Refining an antibody against interleukin-4

The target is interleukin-4, an immune signalling protein, here from the bony fish group Clupeocephala. Its site comprises the last helix of the chain shown, the residue just beyond it, and nearby loops.

Target sequence: MRTFLLLVLTLVPVSESKLKIDEILLMEIIQSVNGILNGKGEKMDLDQFIPDIYETGHYSKKTLCQAGMALKGKIPSRSHLQRQLNAYAAYTGTGNCSVSTSGECTMKEFLEKTKACCHYLYSAQRT

Starting antibody variable domains: VH: EVQLVESGGGLVQPGGSLRLSCAASGFTLSSYKIHWVRQAPGKGLEWVARIYADDGSTNYADSVKGRFTISADTSKNTAYLQMNSLRAEDTAVYYCARDGDDEEGNAFAYWGQGTLVTVSS VL: DIQMTQSPSSLSASVGDRVTITCRASQDIYTILAWYQQKPGKAPKLLIYSAAALASGVPSRFSGSGSGTDFTLTISSLQPEDFATYYCQQSEDLPLTFGQGTKVEIK

Predicted structure:
């Protein structure tokens, strides 16, 4: 369903549309993260370690691209979350991002910060 | 170097009008949101309005809606605040401010020096 | 509208003291909170954005924390130049709103 929604929205002309594709992608990522954290969505080892790309507290489109990169090899490439992060990076043109940090955090902390980054980007679009 | 310079403040009677200017340099005004923020003497900060000249969108605080109009002239790299039907409670220093780059996001990284508007009979 | 409430309204402290200022939002603003410093006769200066990120050129004795509705600005070792009024500001939703300010006085 979410992949179908993304495909439909990306194929629809936006000349009269009030649809904000990047806002929709951000909300879909938030929903996927919420489902993982509450146990009702995709299953994931929340205790595994992952690079702490949010250690400075800085949030940006590049930071969200780095989140998608850090998840590679940690979750299935076919997962909704991985696909949604890849789609956002492609839509926003941030595809040349790299991950370089000195520390790690748990997957749970990483996902909570990923959701915070999405909320930040969503509000920047609207304010 | 990013700079914002306000001008156009002064003394005006209630019911009067005044136009403030925010001259921008060191960046292209249409690429960023420009905000007006005011501060009554001895009081806190109050957001007034913003414009994003790229898409022409504007938003206003309820206290000024219908009386104030924010606009931009991209050929002059300048934003404006047209203030009509002025009231005593509009007395304040008016600052223009720019949203930060992606790094500072929604925060106001750059501010002008402010221009004083006094509404008094 | 999202109301921002700062505490305390004013405080006096000595050079070297650890100073803590709090800001509470009337609803969830996630981490979309900035802190500003303002000295008399001057425009506000950005200190912290996104609740915890230090703005360019700001001394590391300043730090921010919090998420949701409760936020804190901390000055780890107060300096004479830190005499000022501090404001929090949310930008989660329009209208953008500021706290009422906290005046920090140096003894």
């Amino acid at each position: 369903m979410r992949t179908f929604l993304l495909l439909v929205l990306t194929l629809v002309p936006v000349s009269e549309s009030k649809l904000k594709i990047d806002e929709i992608l951000l909300m879909e990522i938030i929903q996927s993260v919420n489902g993982i954290l509450n146990g009702k969505g995709e299953k994931m080892d929340l205790d595994q370690f992952i690079p702490d790309i949010y250690e400075t507290g800085h949030y940006s489109k590049k930071t969200l691209c780095q989140a998608g990169m850090a998840l590679k090899g940690k979750i299935p490439s076919r997962s909704h979350l991985q696909r949604q992060l890849n789609a956002y990076a492609a839509y926003t043109g941030t595809g040349n991002c790299s991950v370089s940090t000195s520390g790690e955090c748990t997957m749970k902390e990483f996902l909570e910060k990923t959701k915070a980054c999405c909320h930040y980007l969503y509000s920047a679009q609207r304010t | 170097e990013v700079q914002l310079v306000e001008s156009g403040g002064g003394l005006v009677q209630p019911g009067g009008s005044l136009r403030l200017s925010c001259a921008a340099s060191g960046f292209t005004l249409s690429s960023y949101k420009i905000h007006w923020v005011r501060q009554a003497p001895g009081k806190g900060l109050e957001w007034v309005a913003r414009i994003y000249a790229d898409d022409g969108s504007t938003n206003y605080a309820d206290s000024v809606k219908g009386r104030f109009t924010i606009s931009a002239d991209t050929s002059k790299n300048t934003a404006y605040l047209q203030m009509n039907s002025l009231r005593a409670e509009d007395t304040a220093v008016y600052y223009c401010a720019r949203d930060g780059d992606d790094e500072e996001g929604n925060a106001f990284a750059y501010w002008g020096q402010g221009t004083l508007v006094t509404v008094s009979s | 509208d999202i109301q921002m409430t700062q505490s305390p309204s004013s405080l006096s402290a000595s050079v070297g003291d650890r100073v803590t200022i709090t800001c509470r939002a009337s609803q969830d603003i996630y981490t979309i909170l900035a802190w500003y410093q303002q000295k008399p006769g001057k425009a506000p200066k950005l200190l912290i954005y996104s609740a915890a990120a230090l703005a360019s050129g700001v001394p590391s004795r300043f730090s921010g924390s919090g998420s949701g509705t409760d936020f804190t600005l901390t000055i780890s070792s107060l300096q004479p130049e830190d005499f000022a009024t501090y404001y929090c500001q949310q930008s989660e939703d329009l209208p953008l709103t500021f706290g009422q300010g906290t005046k920090v006085e140096i003894k």

Numbering runs sequentially along each chain, and antibody residues are always marked heavy or light. The target's helix spans Lys115 to Arg126 and leads into Thr127, while loops supply Lys20 and Gly57 to Ser60. Every structure and binding effect described here comes from computation, not measurement.

The first mutant changes light threonine 31 to valine. The threonine only grazes target Tyr59 and Ala116. This mutant scores far above the start and becomes the working design. Valine packs against both residues, and light Ser50 gains contacts with target Gly57 and Tyr120, although two heavy-chain hydrogen bonds disappear. Trading a hydroxyl for a methyl probably suits this nonpolar patch without demanding more room.

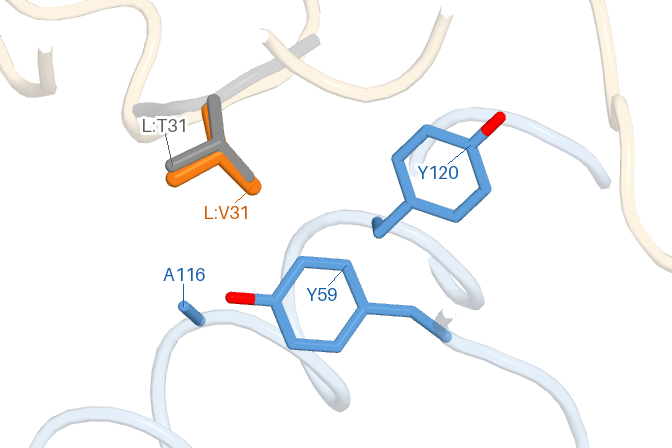
Light threonine 31 to valine beside target Tyr59, Ala116 and Tyr120, with the old side chain gray, the new one orange and target residues blue. These views use one predicted model apiece and draw its polar contacts as dashes; the text goes by what most predictions agree on, which may be fewer bonds.

The second mutant changes heavy glutamate 103 to valine and light isoleucine 32 to glutamate. The original glutamate rests on target His58, and the isoleucine on target His119, Tyr120 and Ser123. The pair is predicted to diminish binding greatly and is dropped. No reliable bound structure emerges. Burying a charge against the helix may be costly, but either edit could be responsible.

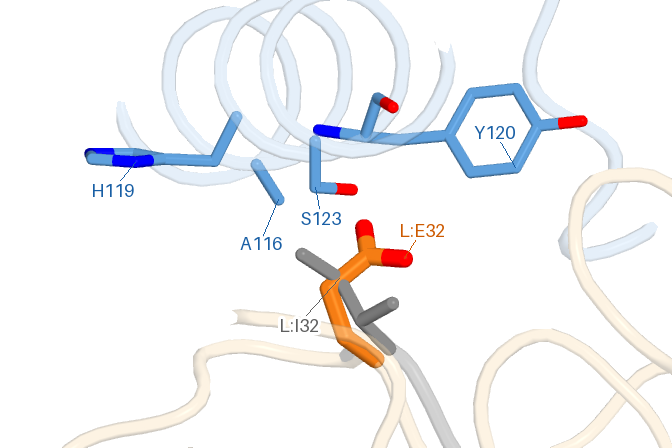
Light isoleucine 32 to glutamate, with target Ala116, His119, Tyr120 and Ser123.

Next come heavy aspartate 102 to leucine, light serine 91 to tryptophan and light leucine 96 to isoleucine. The aspartate brushes target Ser60 and Lys61, the serine makes backbone hydrogen bonds to target Ser123 and Thr127, and light Leu96 just reaches target Thr127. The mutant scores far below the working design, which stands. Its placement on the target is uncertain, so crowding by tryptophan is only a guess.

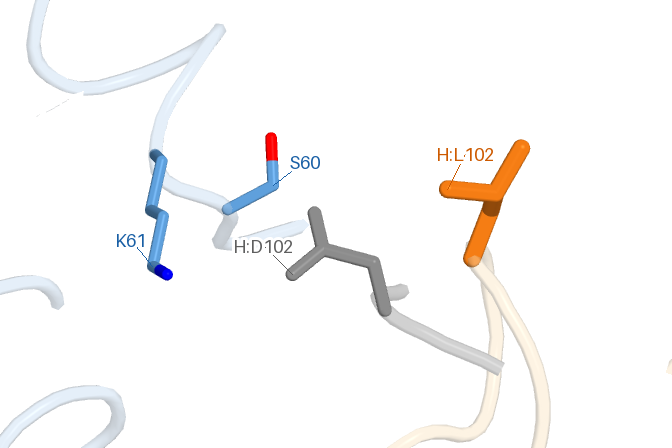
Heavy aspartate 102 to leucine, overlaid on the earlier pose near target Ser60 and Lys61.

The fourth mutant changes heavy aspartate 99 to lysine, heavy aspartate 102 to glutamate and light alanine 55 to glutamine. Heavy Asp102 lightly touches target Ser60 and Lys61, while the others have no steady contact. Together the edits are predicted to boost binding greatly, and all three are kept. The lysine hydrogen-bonds to target Thr127, and neighbouring bonds rearrange. The glutamate stays peripheral and the glutamine has no lasting contact. A long, positive side chain plausibly suits the chain's end, though the edits share the credit.

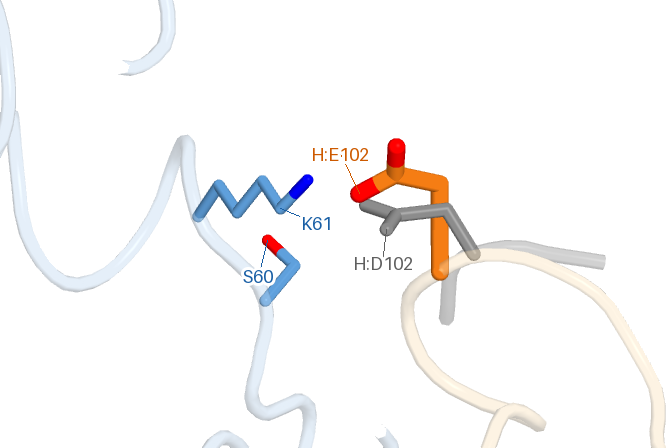
Heavy aspartate 102 to glutamate, near target Ser60 and Lys61.

Heavy lysine 33 to glutamine is then paired with heavy glutamate 103 to tyrosine. The lysine hydrogen-bonds to the backbone of target Gln125 and lies against Thr127. The glutamate meets target His58 and makes a backbone hydrogen bond to target Tyr120. This mutant scores far below the working design and is discarded. With no trustworthy model of the complex, the contacts cannot explain why.

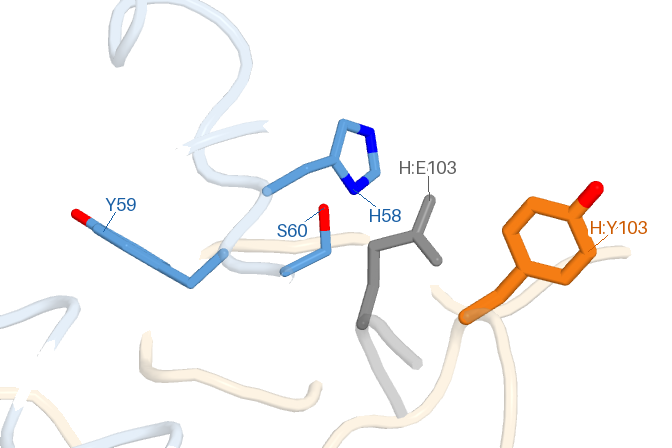
Heavy glutamate 103 to tyrosine, overlaid on the earlier pose beside target His58, Tyr59 and Ser60.

The sixth mutant changes heavy arginine 50 to glutamate and light serine 50 to arginine. Heavy Arg50 skims target Arg126 and Thr127, whereas the serine bonds to the backbone of target Gly57 and nestles against Tyr59 and Tyr120. The edits are predicted to diminish binding sharply, and neither is kept. The bound arrangement is unresolved, but arginine may be too large for the serine's niche.

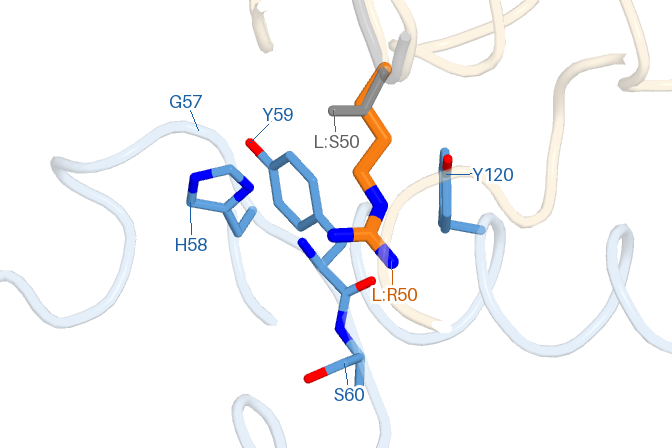
Light serine 50 to arginine, overlaid on the earlier pose with target Gly57 to Ser60 and Tyr120.

The seventh changes heavy glycine 105 to isoleucine and light glutamate 92 to tyrosine. The glycine scarcely reaches target Tyr120 and Ala124, and the glutamate makes a backbone hydrogen bond to target Ser123. The mutant scores above the working design and replaces it. Isoleucine now packs against target Tyr120 and Ala124, while tyrosine preserves the backbone bond. Added nonpolar contact is a likely reason, though the edits are not separated.

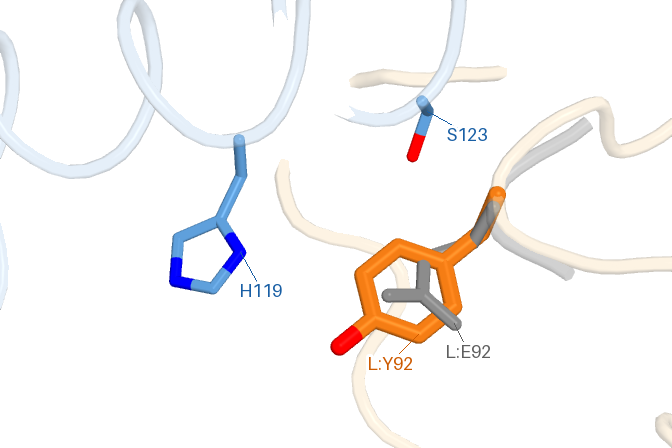
Light glutamate 92 to tyrosine, beside target His119 and Ser123.

The eighth mutant combines heavy asparagine 106 to leucine, light tyrosine 30 to glutamine and light aspartate 93 to threonine. The asparagine packs against target Tyr120 and Ala124 and bonds to their backbones. The tyrosine covers target Ala116 and His119, hydrogen-bonding to the latter, and the aspartate grazes target Thr127. Scoring far below the working design, the mutant is set aside. Leucine still packs but cannot form the amide's bonds, glutamine retains only packing against target His119, and threonine remains marginal. These losses seem to outweigh a new salt bridge from heavy Asp55 to target Lys20.

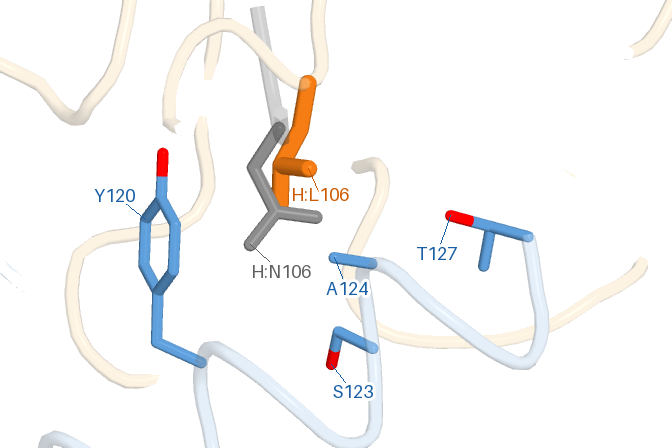
Heavy asparagine 106 to leucine, with target Tyr120, Ser123, Ala124 and Thr127.

Light isoleucine 32 to asparagine follows, replacing a side chain that lies against target His119, Tyr120 and Ser123. It scores about level with the working design, so isoleucine stays. Asparagine packs against target Tyr120 alone, but neighbouring antibody residues make new contacts with that tyrosine and may compensate.

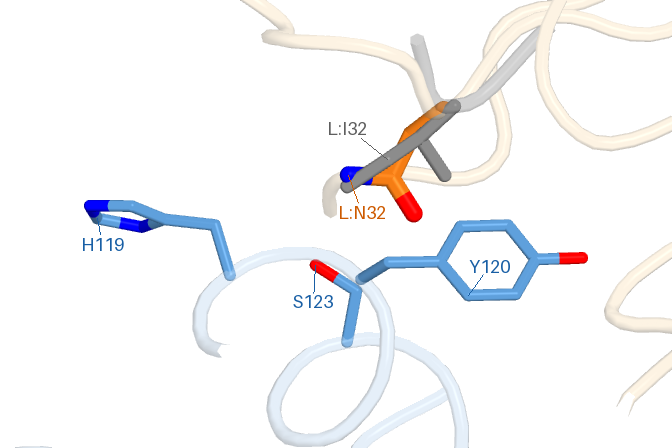
Light isoleucine 32 to asparagine, facing target His119, Tyr120 and Ser123.

The tenth mutant changes heavy lysine 99, which hydrogen-bonds to target Thr127, to phenylalanine. The edit is predicted to diminish binding and is rejected. The ring packs against the threonine without bonding, and heavy Glu103 and heavy Ile105 lose contacts. Because this edit stands alone, it suggests that a charged hydrogen-bond donor serves better here than nonpolar bulk.

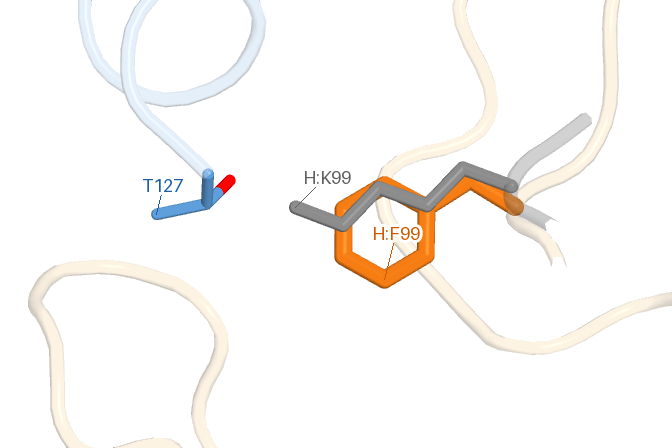
Heavy lysine 99 to phenylalanine, next to target Thr127.

Next are heavy arginine 50 to aspartate and light tyrosine 92 to threonine. The arginine brushes target Arg126 and Thr127, and the tyrosine has a backbone hydrogen bond to target Ser123. The mutant scores below the working design, which is retained. Aspartate grazes target Thr127 and threonine keeps the backbone bond, while heavy Lys33 shifts its bonding from target Ala124 and Gln125 to Arg126. The contacts offer no clear cause.

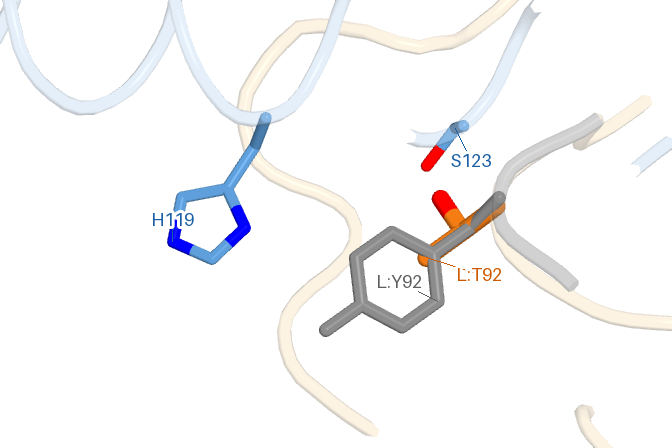
Light tyrosine 92 to threonine, beside target His119 and Ser123.

The twelfth mutant changes light isoleucine 32 to tyrosine and light tyrosine 92 to asparagine. Both original residues meet target Ser123, and the isoleucine also touches target His119 and Tyr120. The combination is predicted to diminish binding greatly and goes no further. No dependable complex is found. Since light position 32 tolerates asparagine, the larger ring may crowd the helix, although the other edit could contribute.

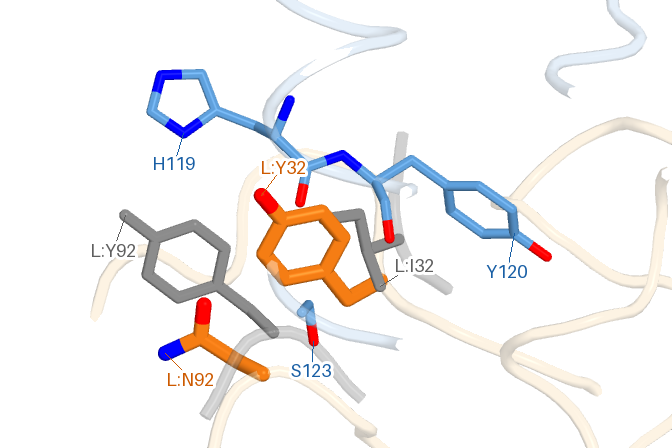
Light isoleucine 32 to tyrosine and light tyrosine 92 to asparagine, with target His119, Tyr120 and Ser123.

Heavy aspartate 54 to threonine alters a residue in faint contact with target Lys20. Predicted binding is essentially unchanged, and aspartate remains. Threonine makes no steady contact, suggesting that this edge position contributes little.

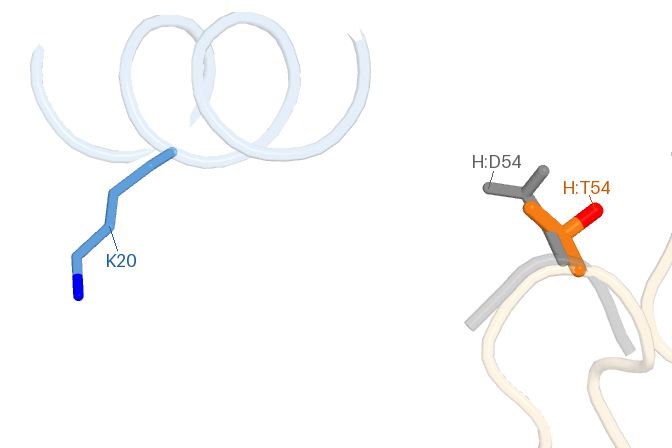
Heavy aspartate 54 to threonine, near target Lys20.

The fourteenth mutant changes heavy histidine 35 to glutamine, light tyrosine 30 to threonine and light valine 31 to lysine. The histidine just reaches target Thr127, the tyrosine engages target Ala116 and His119, and the valine rests on target Tyr59. It scores far below the working design and is not adopted. Glutamine bonds to the backbone of target Thr127, but both light residues lose steady contact, which probably outweighs that gain.

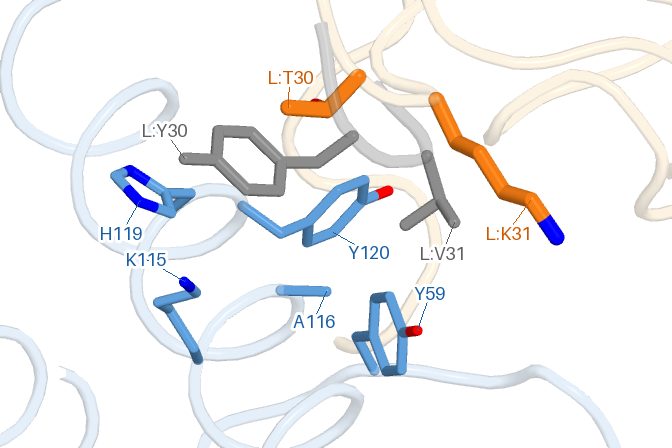
Light tyrosine 30 to threonine and light valine 31 to lysine, with target Tyr59, Lys115, Ala116, His119 and Tyr120.

The best design is therefore the seventh mutant, which scores far above the start and has a confidently modelled interface. It carries heavy Lys99, Glu102 and Ile105, and light Val31, Gln55 and Tyr92.

Final sequences: VH: EVQLVESGGGLVQPGGSLRLSCAASGFTLSSYKIHWVRQAPGKGLEWVARIYADDGSTNYADSVKGRFTISADTSKNTAYLQMNSLRAEDTAVYYCARKGDEEEINAFAYWGQGTLVTVSS VL: DIQMTQSPSSLSASVGDRVTITCRASQDIYVILAWYQQKPGKAPKLLIYSAAALQSGVPSRFSGSGSGTDFTLTISSLQPEDFATYYCQQSYDLPLTFGQGTKVEIK

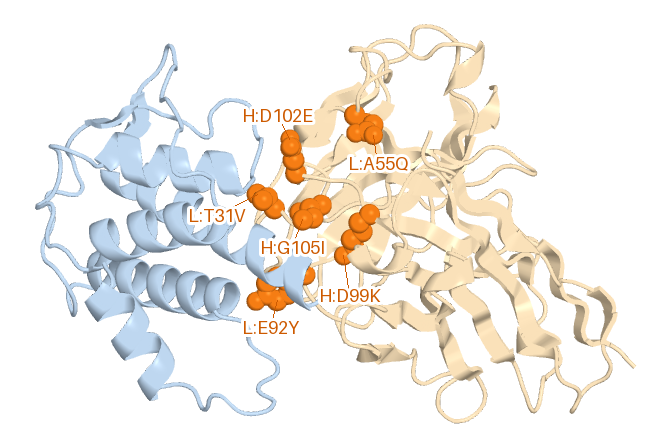
The whole final complex, with the target pale blue, the antibody pale orange and side chains that differ from the start as orange spheres.

The predictions favor close packing along the target's helix and adjoining loop: an aromatic light Tyr30 at target Ala116 and His119, a compact nonpolar light Val31 at target Tyr59, and a hydrophobic heavy Ile105 at target Tyr120 and Ala124. Light Tyr49 and the small light Ser50 hydrogen-bond to the loop. Toward the chain's end they favor hydrogen-bond donors, with heavy Asn106 and heavy Lys33 reaching the target's backbone and heavy Lys99 reaching target Thr127, where light Leu94 and Leu96 also pack.

They disfavor threonine at light 31 and phenylalanine at heavy 99. Less certainly, since the evidence comes from combined edits, they argue against bulk at light 50 or 91, charge or a large ring at light 32, acidic residues at heavy 50, and giving up the contacts of light Tyr30, heavy Glu103 or heavy Asn106.